# Nanobody mutants against the Zoogloea phage tail assembly protein

Target, phage tail assembly protein from Zoogloea (possibly one domain of it): MTATTNTTAGKAGSLTTVELDHPITRGETEIRSVQIRKPKAGDLRGVSLSDLFDMKADTVMAVLPRVSTPTLAPHEINQLEVADLFKFSVRLVAVLLPAEAQQEVTQLGLN
Starting nanobody, the first reference: DVQLVESGGGLVQPGGSLRLSCAASESFLRSPYPAWYRQGPGEQRELVAVIFGRSNTLYADSVKGRFTISRDNAKNMVYLLMSNLRPEDTAVYYCNRLSSSPWGQGTQVTVSS

Predicted complex (target, then binder):
């Protein structure tokens, strides 16, 4: 299995948008795409900034509902496939990088 | 401050392999995302690989499937395993944090028959 699907018409998100491999079901609707905004200081209340930069799962899962659109509930986050959680983790760190680093990461193609 | 020293370059035939190393003088693992860049003759420095955290990596399309970035937290080291090398991989290779400065001296990789 190749990780190059973004060059072969595979679904890839942008720096601030995650396309889920496994959509979240809300009753009769599905969430297939989630936007992540740049966290503000209040969004990091109760979490370690160093833990966020280390992409610790508990930290990512605690921040995610505060910065996601649509807002994800904790129970939905708890049921994410690990590959989808990783996509969110990369975005959370990437949007905190300086603008030049964001451009470099984007040029490599986010999955 | 962080001090980065690249090593492991050399002359290699096409199809060959090299393992580049990056030594850091501080805990490189605590915050920054380590990366490898390269600069070919007459070219701009380009990002080729980056680690996010301990286990997740992104690669430039030109090296995907042939290069592997890794780190050893205990030794504060970052590596680039390069396999199936091609003449177009000839460049000076640099490690750094994403879009950070200053740069080390780099290590020359030359792929020639």

All structures and binding effects described here were computed from models, and none has been tested at the bench. Residues are numbered sequentially along each chain.

1. Mutant S31P + F52S + L58Q. The combination appeared detrimental to predicted binding, so the starting design remained the reference. In the reference, binder F52 in CDR2 sat against target V105, and L58, also in CDR2, made only light contact with target V105, L108 and L110. S31 in CDR1 had no lasting contact. The model gave no reliable placement for the new side chains. A likely factor is polarity, since serine and glutamine offer little to a greasy patch of valine and leucines, but the three mutations were not separated.

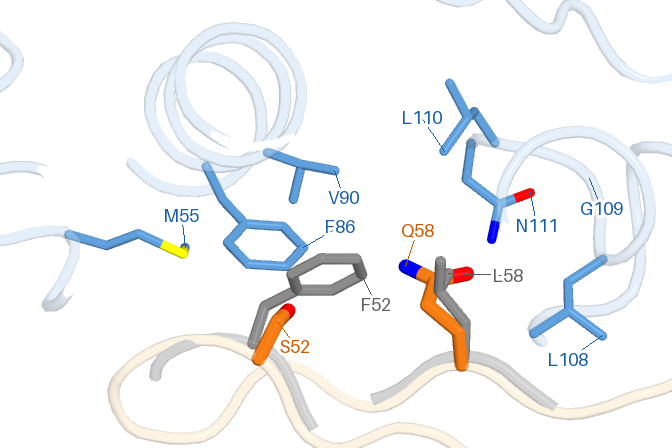
Close-up of F52S and L58Q laid onto the earlier pose, with the old side chains in gray, the new ones in orange and target residues including M55, V90, L108 and L110 in blue. Each close-up shows one of several predicted models, with close polar atoms joined by dashes; the text follows the consensus of the predictions, so the two can differ.

2. Mutant Y33F + L58F + S99F. Introducing these three phenylalanines was predicted to lower binding to the target, and the reference did not change. Binder Y33 (CDR1) had rested on target F53 and V93. Binder S99 (CDR3) had lain against target E100 and A101, its side chain hydrogen-bonding to the backbone of A101. No trustworthy position emerged for any of the replacements. Phenylalanine cannot form the hydrogen bond that serine made, which may account for part of the loss.

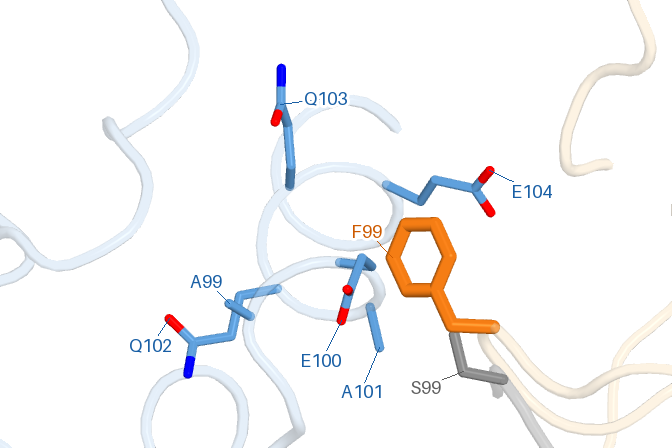
Close-up of S99F beside target residues E100, A101 and E104.

3. Mutant F52Y + L58D + Y59F. Once these mutations were made, the interaction with the target was predicted to be undermined, and the starting design was kept. F52 had covered target V105, while L58 and Y59 (both CDR2) only grazed the end of the target around L108. The new contacts could not be modelled with any certainty. L58D is a plausible contributor, because it puts a negative charge where the neighbours are mostly hydrophobic.

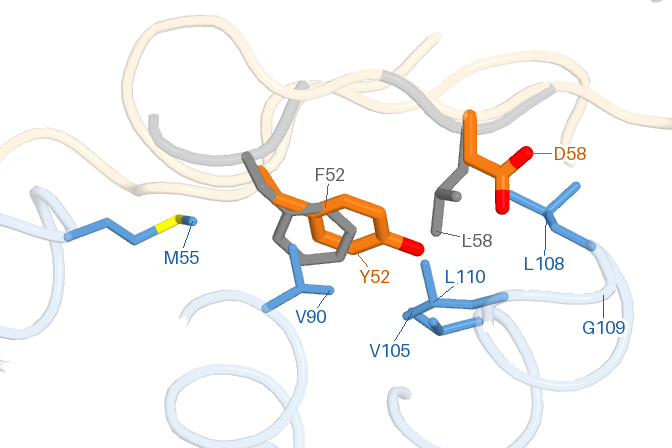
Close-up of F52Y and L58D near target residues V90, V105, L108 and L110.

4. Mutant L29T + Y33K + S99E. Here two CDR1 mutations were examined together with one in CDR3, and predicted binding was diminished by them. The reference stood. L29 had no steady contact to lose, but Y33 gave up an aromatic ring that had lain on target F53 and V93, and S99 sat beside an acidic stretch of the target. Glutamate at 99 would face target E100 and E104, so like charges probably counted against it. The new side chains had no dependable modelled position to confirm this.

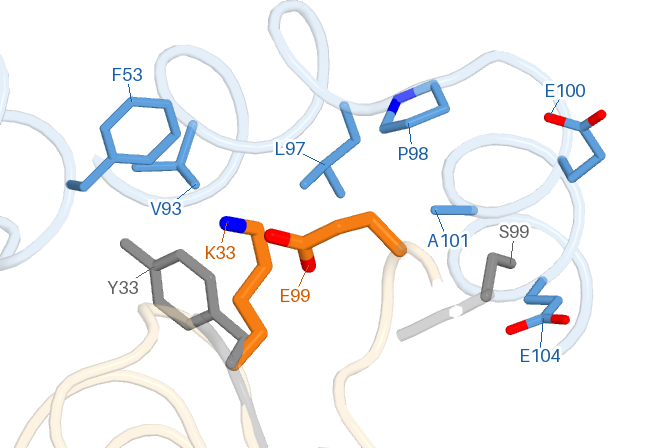
Close-up of Y33K and S99E laid onto the earlier pose, with target residues F53, V93, E100 and E104.

5. Mutant S31D + L58Y + Y59L. Carrying these mutations, the binder was predicted to be impaired in binding relative to the reference, which was retained. All three positions were marginal at this stage: S31 had no lasting contact, and L58 and Y59 touched target L108 and its neighbours only lightly. With no reliable placement for the replacements, the contacts do not explain the drop.

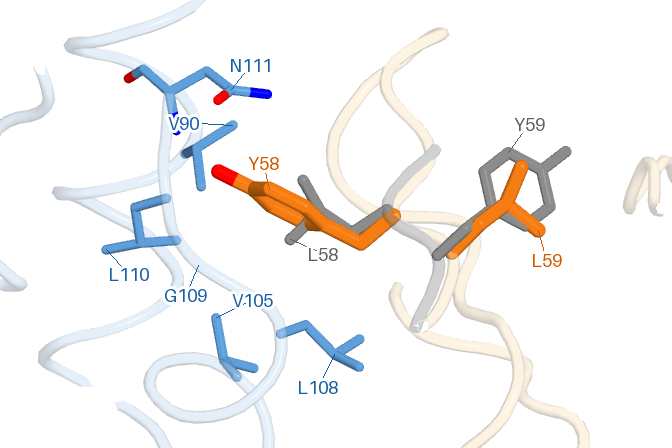
Close-up of L58Y and Y59L laid onto the earlier pose, with target residues V90, V105, L108 and N111.

6. Mutant S99K. This single mutation appeared inconsequential for predicted binding, and the starting design stayed as the reference. K99 gave up the hydrogen bond to the backbone of target A101 but kept its packing on target E100 and formed a salt bridge with target E104. Elsewhere, binder D61 and K64 gained contacts with target N111 and L98 gained one with V105, while Y37 lost its packing on E104. The new charge pairing may simply have offset what was lost.

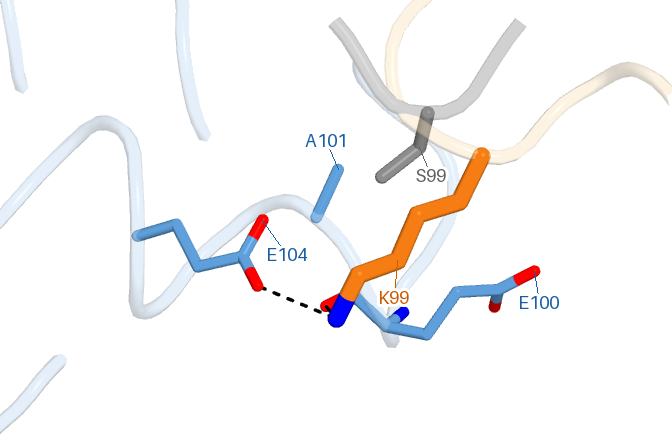
Close-up of S99K with target residues E100, A101 and E104.

7. Mutant F52P + Y59D + S99L. Introducing this trio was predicted to lower binding to the target, so nothing was carried forward. F52 lost its aromatic ring over target V105, and S99 lost the hydroxyl that had bonded to the backbone of target A101. Leucine can offer neither that bond nor a charge to the nearby glutamates, a reasonable partial explanation. None of the new side chains could be placed confidently.

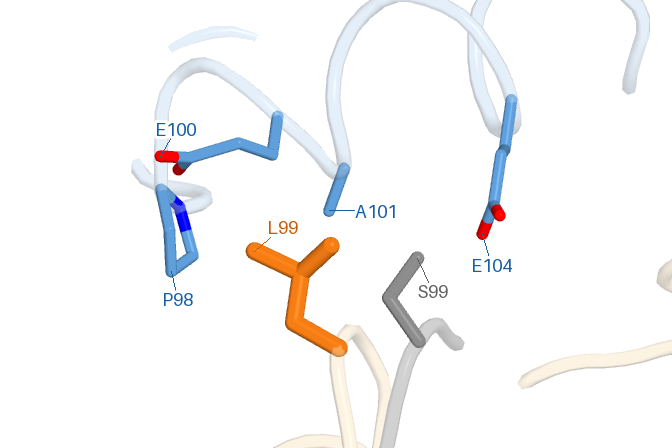
Close-up of S99L near target residues P98, E100, A101 and E104.

8. Mutant F52L. Once this one mutation was made, the interaction with the target was predicted to be strengthened, and F52L became the new reference. L52 itself made only light contacts, with target F53, D54, V93 and V105. The larger change was a shift of the whole pose, in which binder R54 (CDR2) gained a hydrogen bond to target S50 and salt bridges with target D51 and D54. The gain may therefore owe more to these charge pairs than to leucine's own packing.

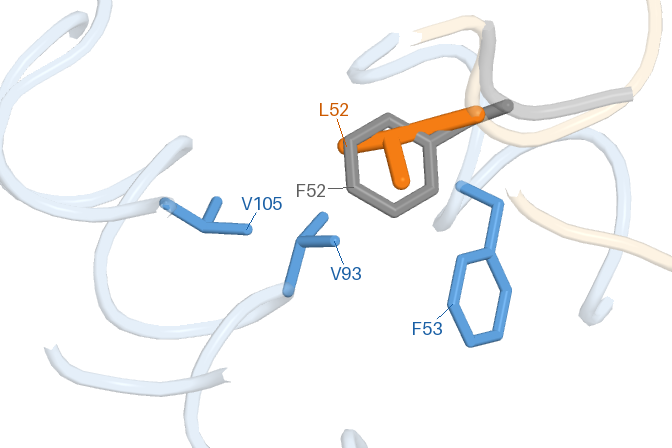
Close-up of F52L, the old binder laid onto the new pose, with target residues F53, V93 and V105.

9. Mutant N56G + L58F + Y59N. Here three neighbouring CDR2 positions of the F52L reference were examined, and predicted binding was diminished by the changes. The reference was kept. N56 had hydrogen-bonded through its side chain to the backbone of target F53 and packed on D54 and M55. Glycine has no side chain with which to do either. L58 moved from packing on target L108, G109 and L110 to packing on V90 and L110 as phenylalanine, Y59 lost its backbone pairing with G109, and R54 lost its bonds to S50, D51 and D54 as the pose shifted.

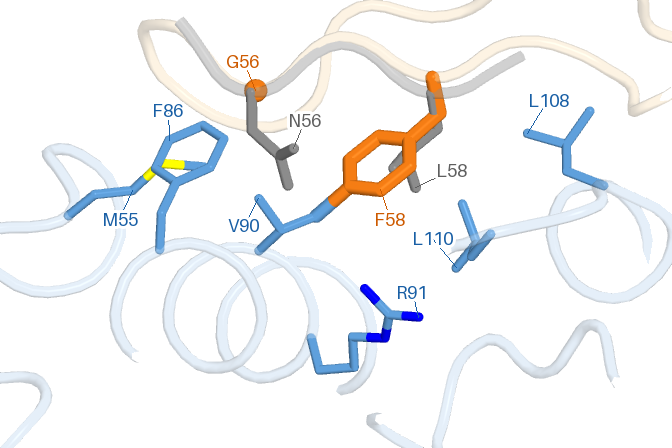
Close-up of N56G and L58F, the old binder laid onto the new pose, with target residues M55, V90, L108 and L110.

10. Mutant R54Q + S55T + S99A. Carrying these, the binder was predicted to be impaired in binding compared with the reference, and F52L remained in place. Q54 kept only a hydrogen bond from its backbone to target D54, losing the bond to S50 and the salt bridges with D51 and D54. T55 retained the backbone hydrogen bond that S55 had made to D54. A99 still packed on target E100 and A101 but lost its side-chain hydrogen bonds. Loss of charge at 54 and of polarity at 99 both fit the result, though their shares are unknown.

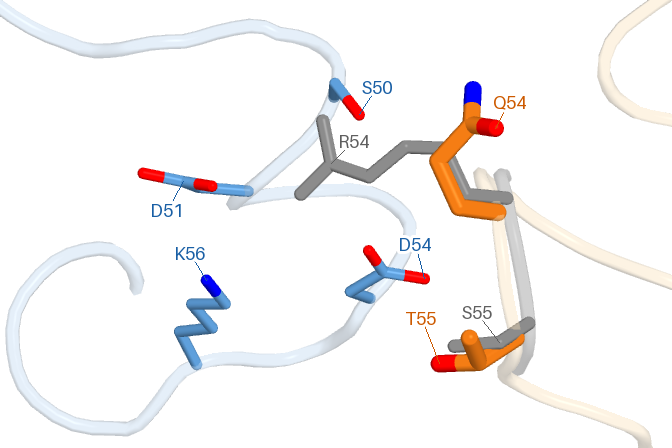
Close-up of R54Q and S55T with target residues S50, D51, D54 and K56.

11. Mutant R54E. This mutation, tested alone, appeared detrimental to predicted binding, and the reference was unchanged. E54 kept the backbone hydrogen bond to target D54 but lost the bond to S50 and both salt bridges. It also removed the like-charge closeness between R54 and target K56, which evidently did not compensate. A negative side chain cannot pair with D51 or D54, the simplest reading of the loss.

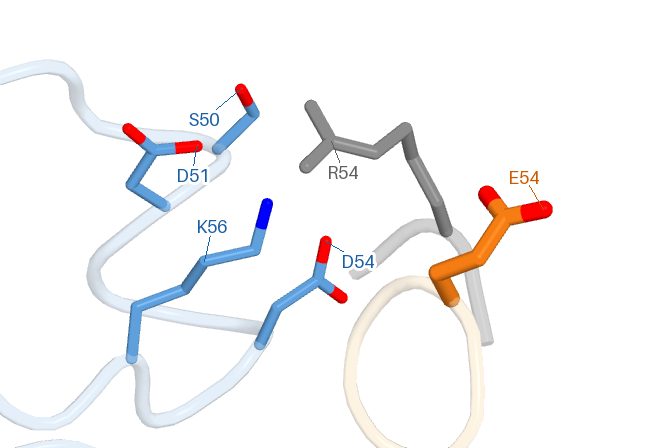
Close-up of R54E with target residues S50, D51, D54 and K56.

12. Mutant Y33I + L52I + L98V. Introducing these aliphatic replacements was predicted to lower binding to the target, and F52L was still the reference. I33 continued to pack on target F53 and L97, and I52 packed on M55 and V93. V98 (CDR3) kept target A101 and V105 but lost L97, perhaps because valine is shorter than leucine. R54 also lost its bond to S50 and its salt bridge with D51, while N56 gained a hydrogen bond to the backbone of D54.

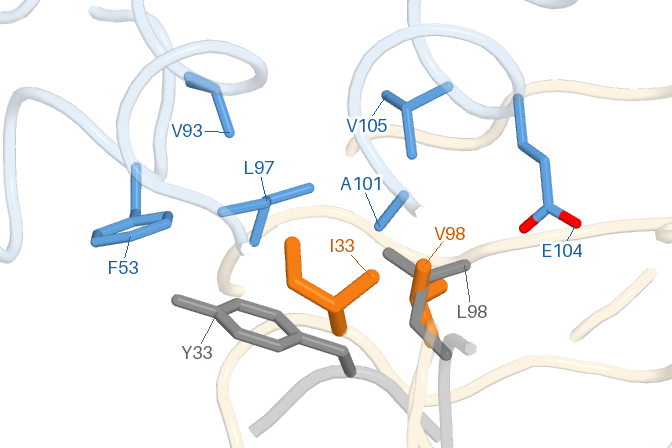
Close-up of Y33I and L98V with target residues F53, V93, L97 and V105.

13. Mutant R54D + S55L + L98F. Once these mutations were made, the interaction was predicted to be badly undermined, and the reference was retained. R54 had carried the charge pairs with target D51 and D54, S55 a backbone hydrogen bond to D54, and L98 the packing on L97, A101 and V105. The new arrangement could not be modelled reliably. Placing an aspartate opposite D51 and D54 probably hurt, but the size of the fall cannot be assigned to one mutation.

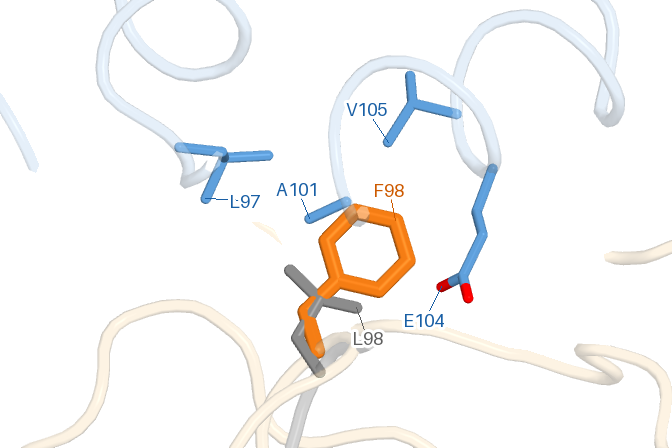
Close-up of L98F with target residues L97, A101, E104 and V105.

14. Mutant P32L + P34L + R54E. Here two CDR1 leucines were examined together with the R54E change, and predicted binding was enhanced by the combination, which became the new reference on top of F52L. L32 packed on target L49, S50 and F53, where P32 had made no steady contact; L34 still touched nothing lasting. Y33 added packing on P98. E54 again lost the arginine's side-chain bonds, and a few contacts of Y37, L58 and Y59 also went. Because R54E alone had been unfavorable, the new hydrophobic contact at 32 is the likelier source of the gain, though P34L was not isolated.

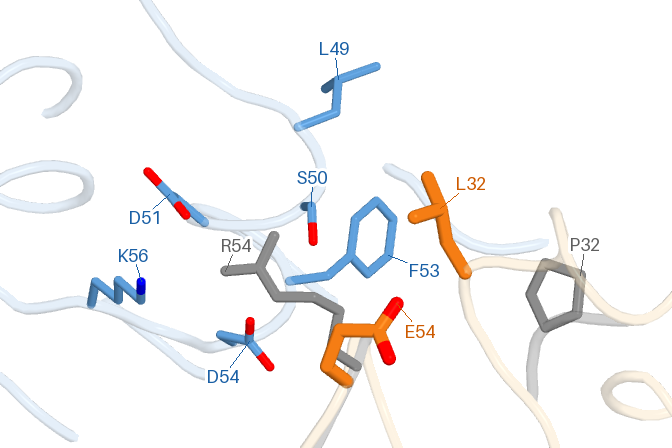
Close-up of P32L and R54E with target residues L49, S50, F53 and D54.

15. Mutant L29I + S99R + S101D. Carrying these, the binder was predicted to be improved in binding over the reference, and all three mutations were carried forward. S99 had by then only brushed target E100 and E104; R99 packed on E100, A101 and E104 and formed a salt bridge with E104. Y37 regained packing on E104, and L98 gained P98. I29 and D101 made no steady contact. Positive charge beside two glutamates is the likeliest reason, though the mutations were not tested apart.

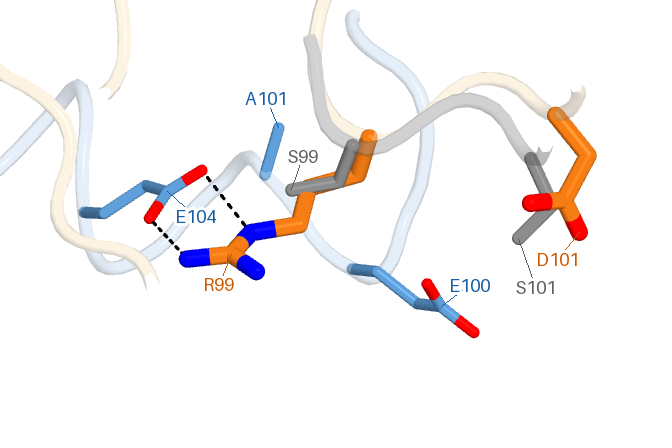
Close-up of S99R and S101D with target residues E100, A101 and E104.

16. Mutant Y33F + L52Y + L98F. The combination appeared severely detrimental to predicted binding, and the reference was left as it was. The binder settled in a different pose: F33 moved to target M55 and V90, Y52 to F86 and V90, and F98 to V93 and A94. The former contacts of Y33 and L98 with L97 and P98 were lost. The bulkier rings at 52 and 98 may not have fitted the original arrangement.

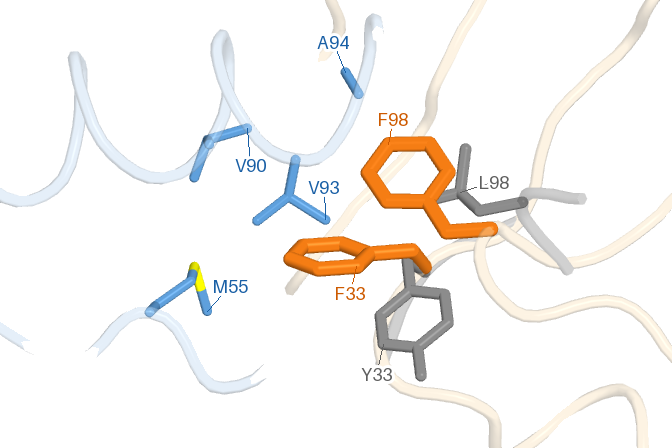
Close-up of Y33F and L98F, the old binder laid onto the new pose, with target residues M55, V90, V93 and A94.

The overall best was the mutant from paragraph 15, predicted to bind far better than the starting design. It carried L29I + P32L + P34L + F52L + R54E + S99R + S101D: DVQLVESGGGLVQPGGSLRLSCAASESFIRSLYLAWYRQGPGEQRELVAVILGESNTLYADSVKGRFTISRDNAKNMVYLLMSNLRPEDTAVYYCNRLRSDPWGQGTQVTVSS

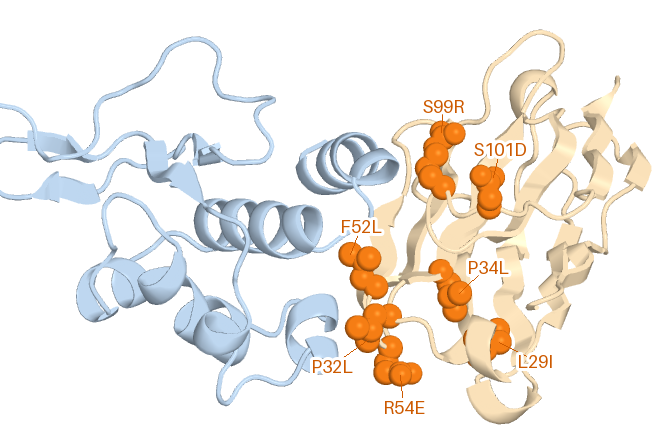
The whole final complex, with the target in pale blue, the binder in pale orange and the side chains that differ from the start as orange spheres.

## What this target wants from a binder

The predictions favor a hydrophobic core flanked by polar and charged contacts. In CDR1, leucine at 32 suits the patch formed by target L49, S50 and F53, and tyrosine at 33 is best kept: phenylalanine, lysine and isoleucine all appeared in weaker mutants, though never alone. In CDR2, leucine at 52 was favored over phenylalanine in a direct comparison. Leucine at 58 is also worth keeping, since every mutant that replaced it was weaker, always in company with other changes.

Around target D54, the predictions favor keeping N56 for its side-chain bond to the F53 backbone, and S55 for its backbone bond to D54. Position 54 depends on context. Arginine beat glutamate in the F52L design, yet glutamate was carried in the best one, where arginine was not retried.

In CDR3, leucine at 98 fills the pocket lined by target L97, P98, A101 and V105; mutants with valine or phenylalanine there fell back. Position 99 faces target E100 and E104 and favors a positive charge: lysine alone held level, and arginine came with a gain. Glutamate and plain hydrophobic residues there are best avoided, with the caution that they too were only tried in combinations.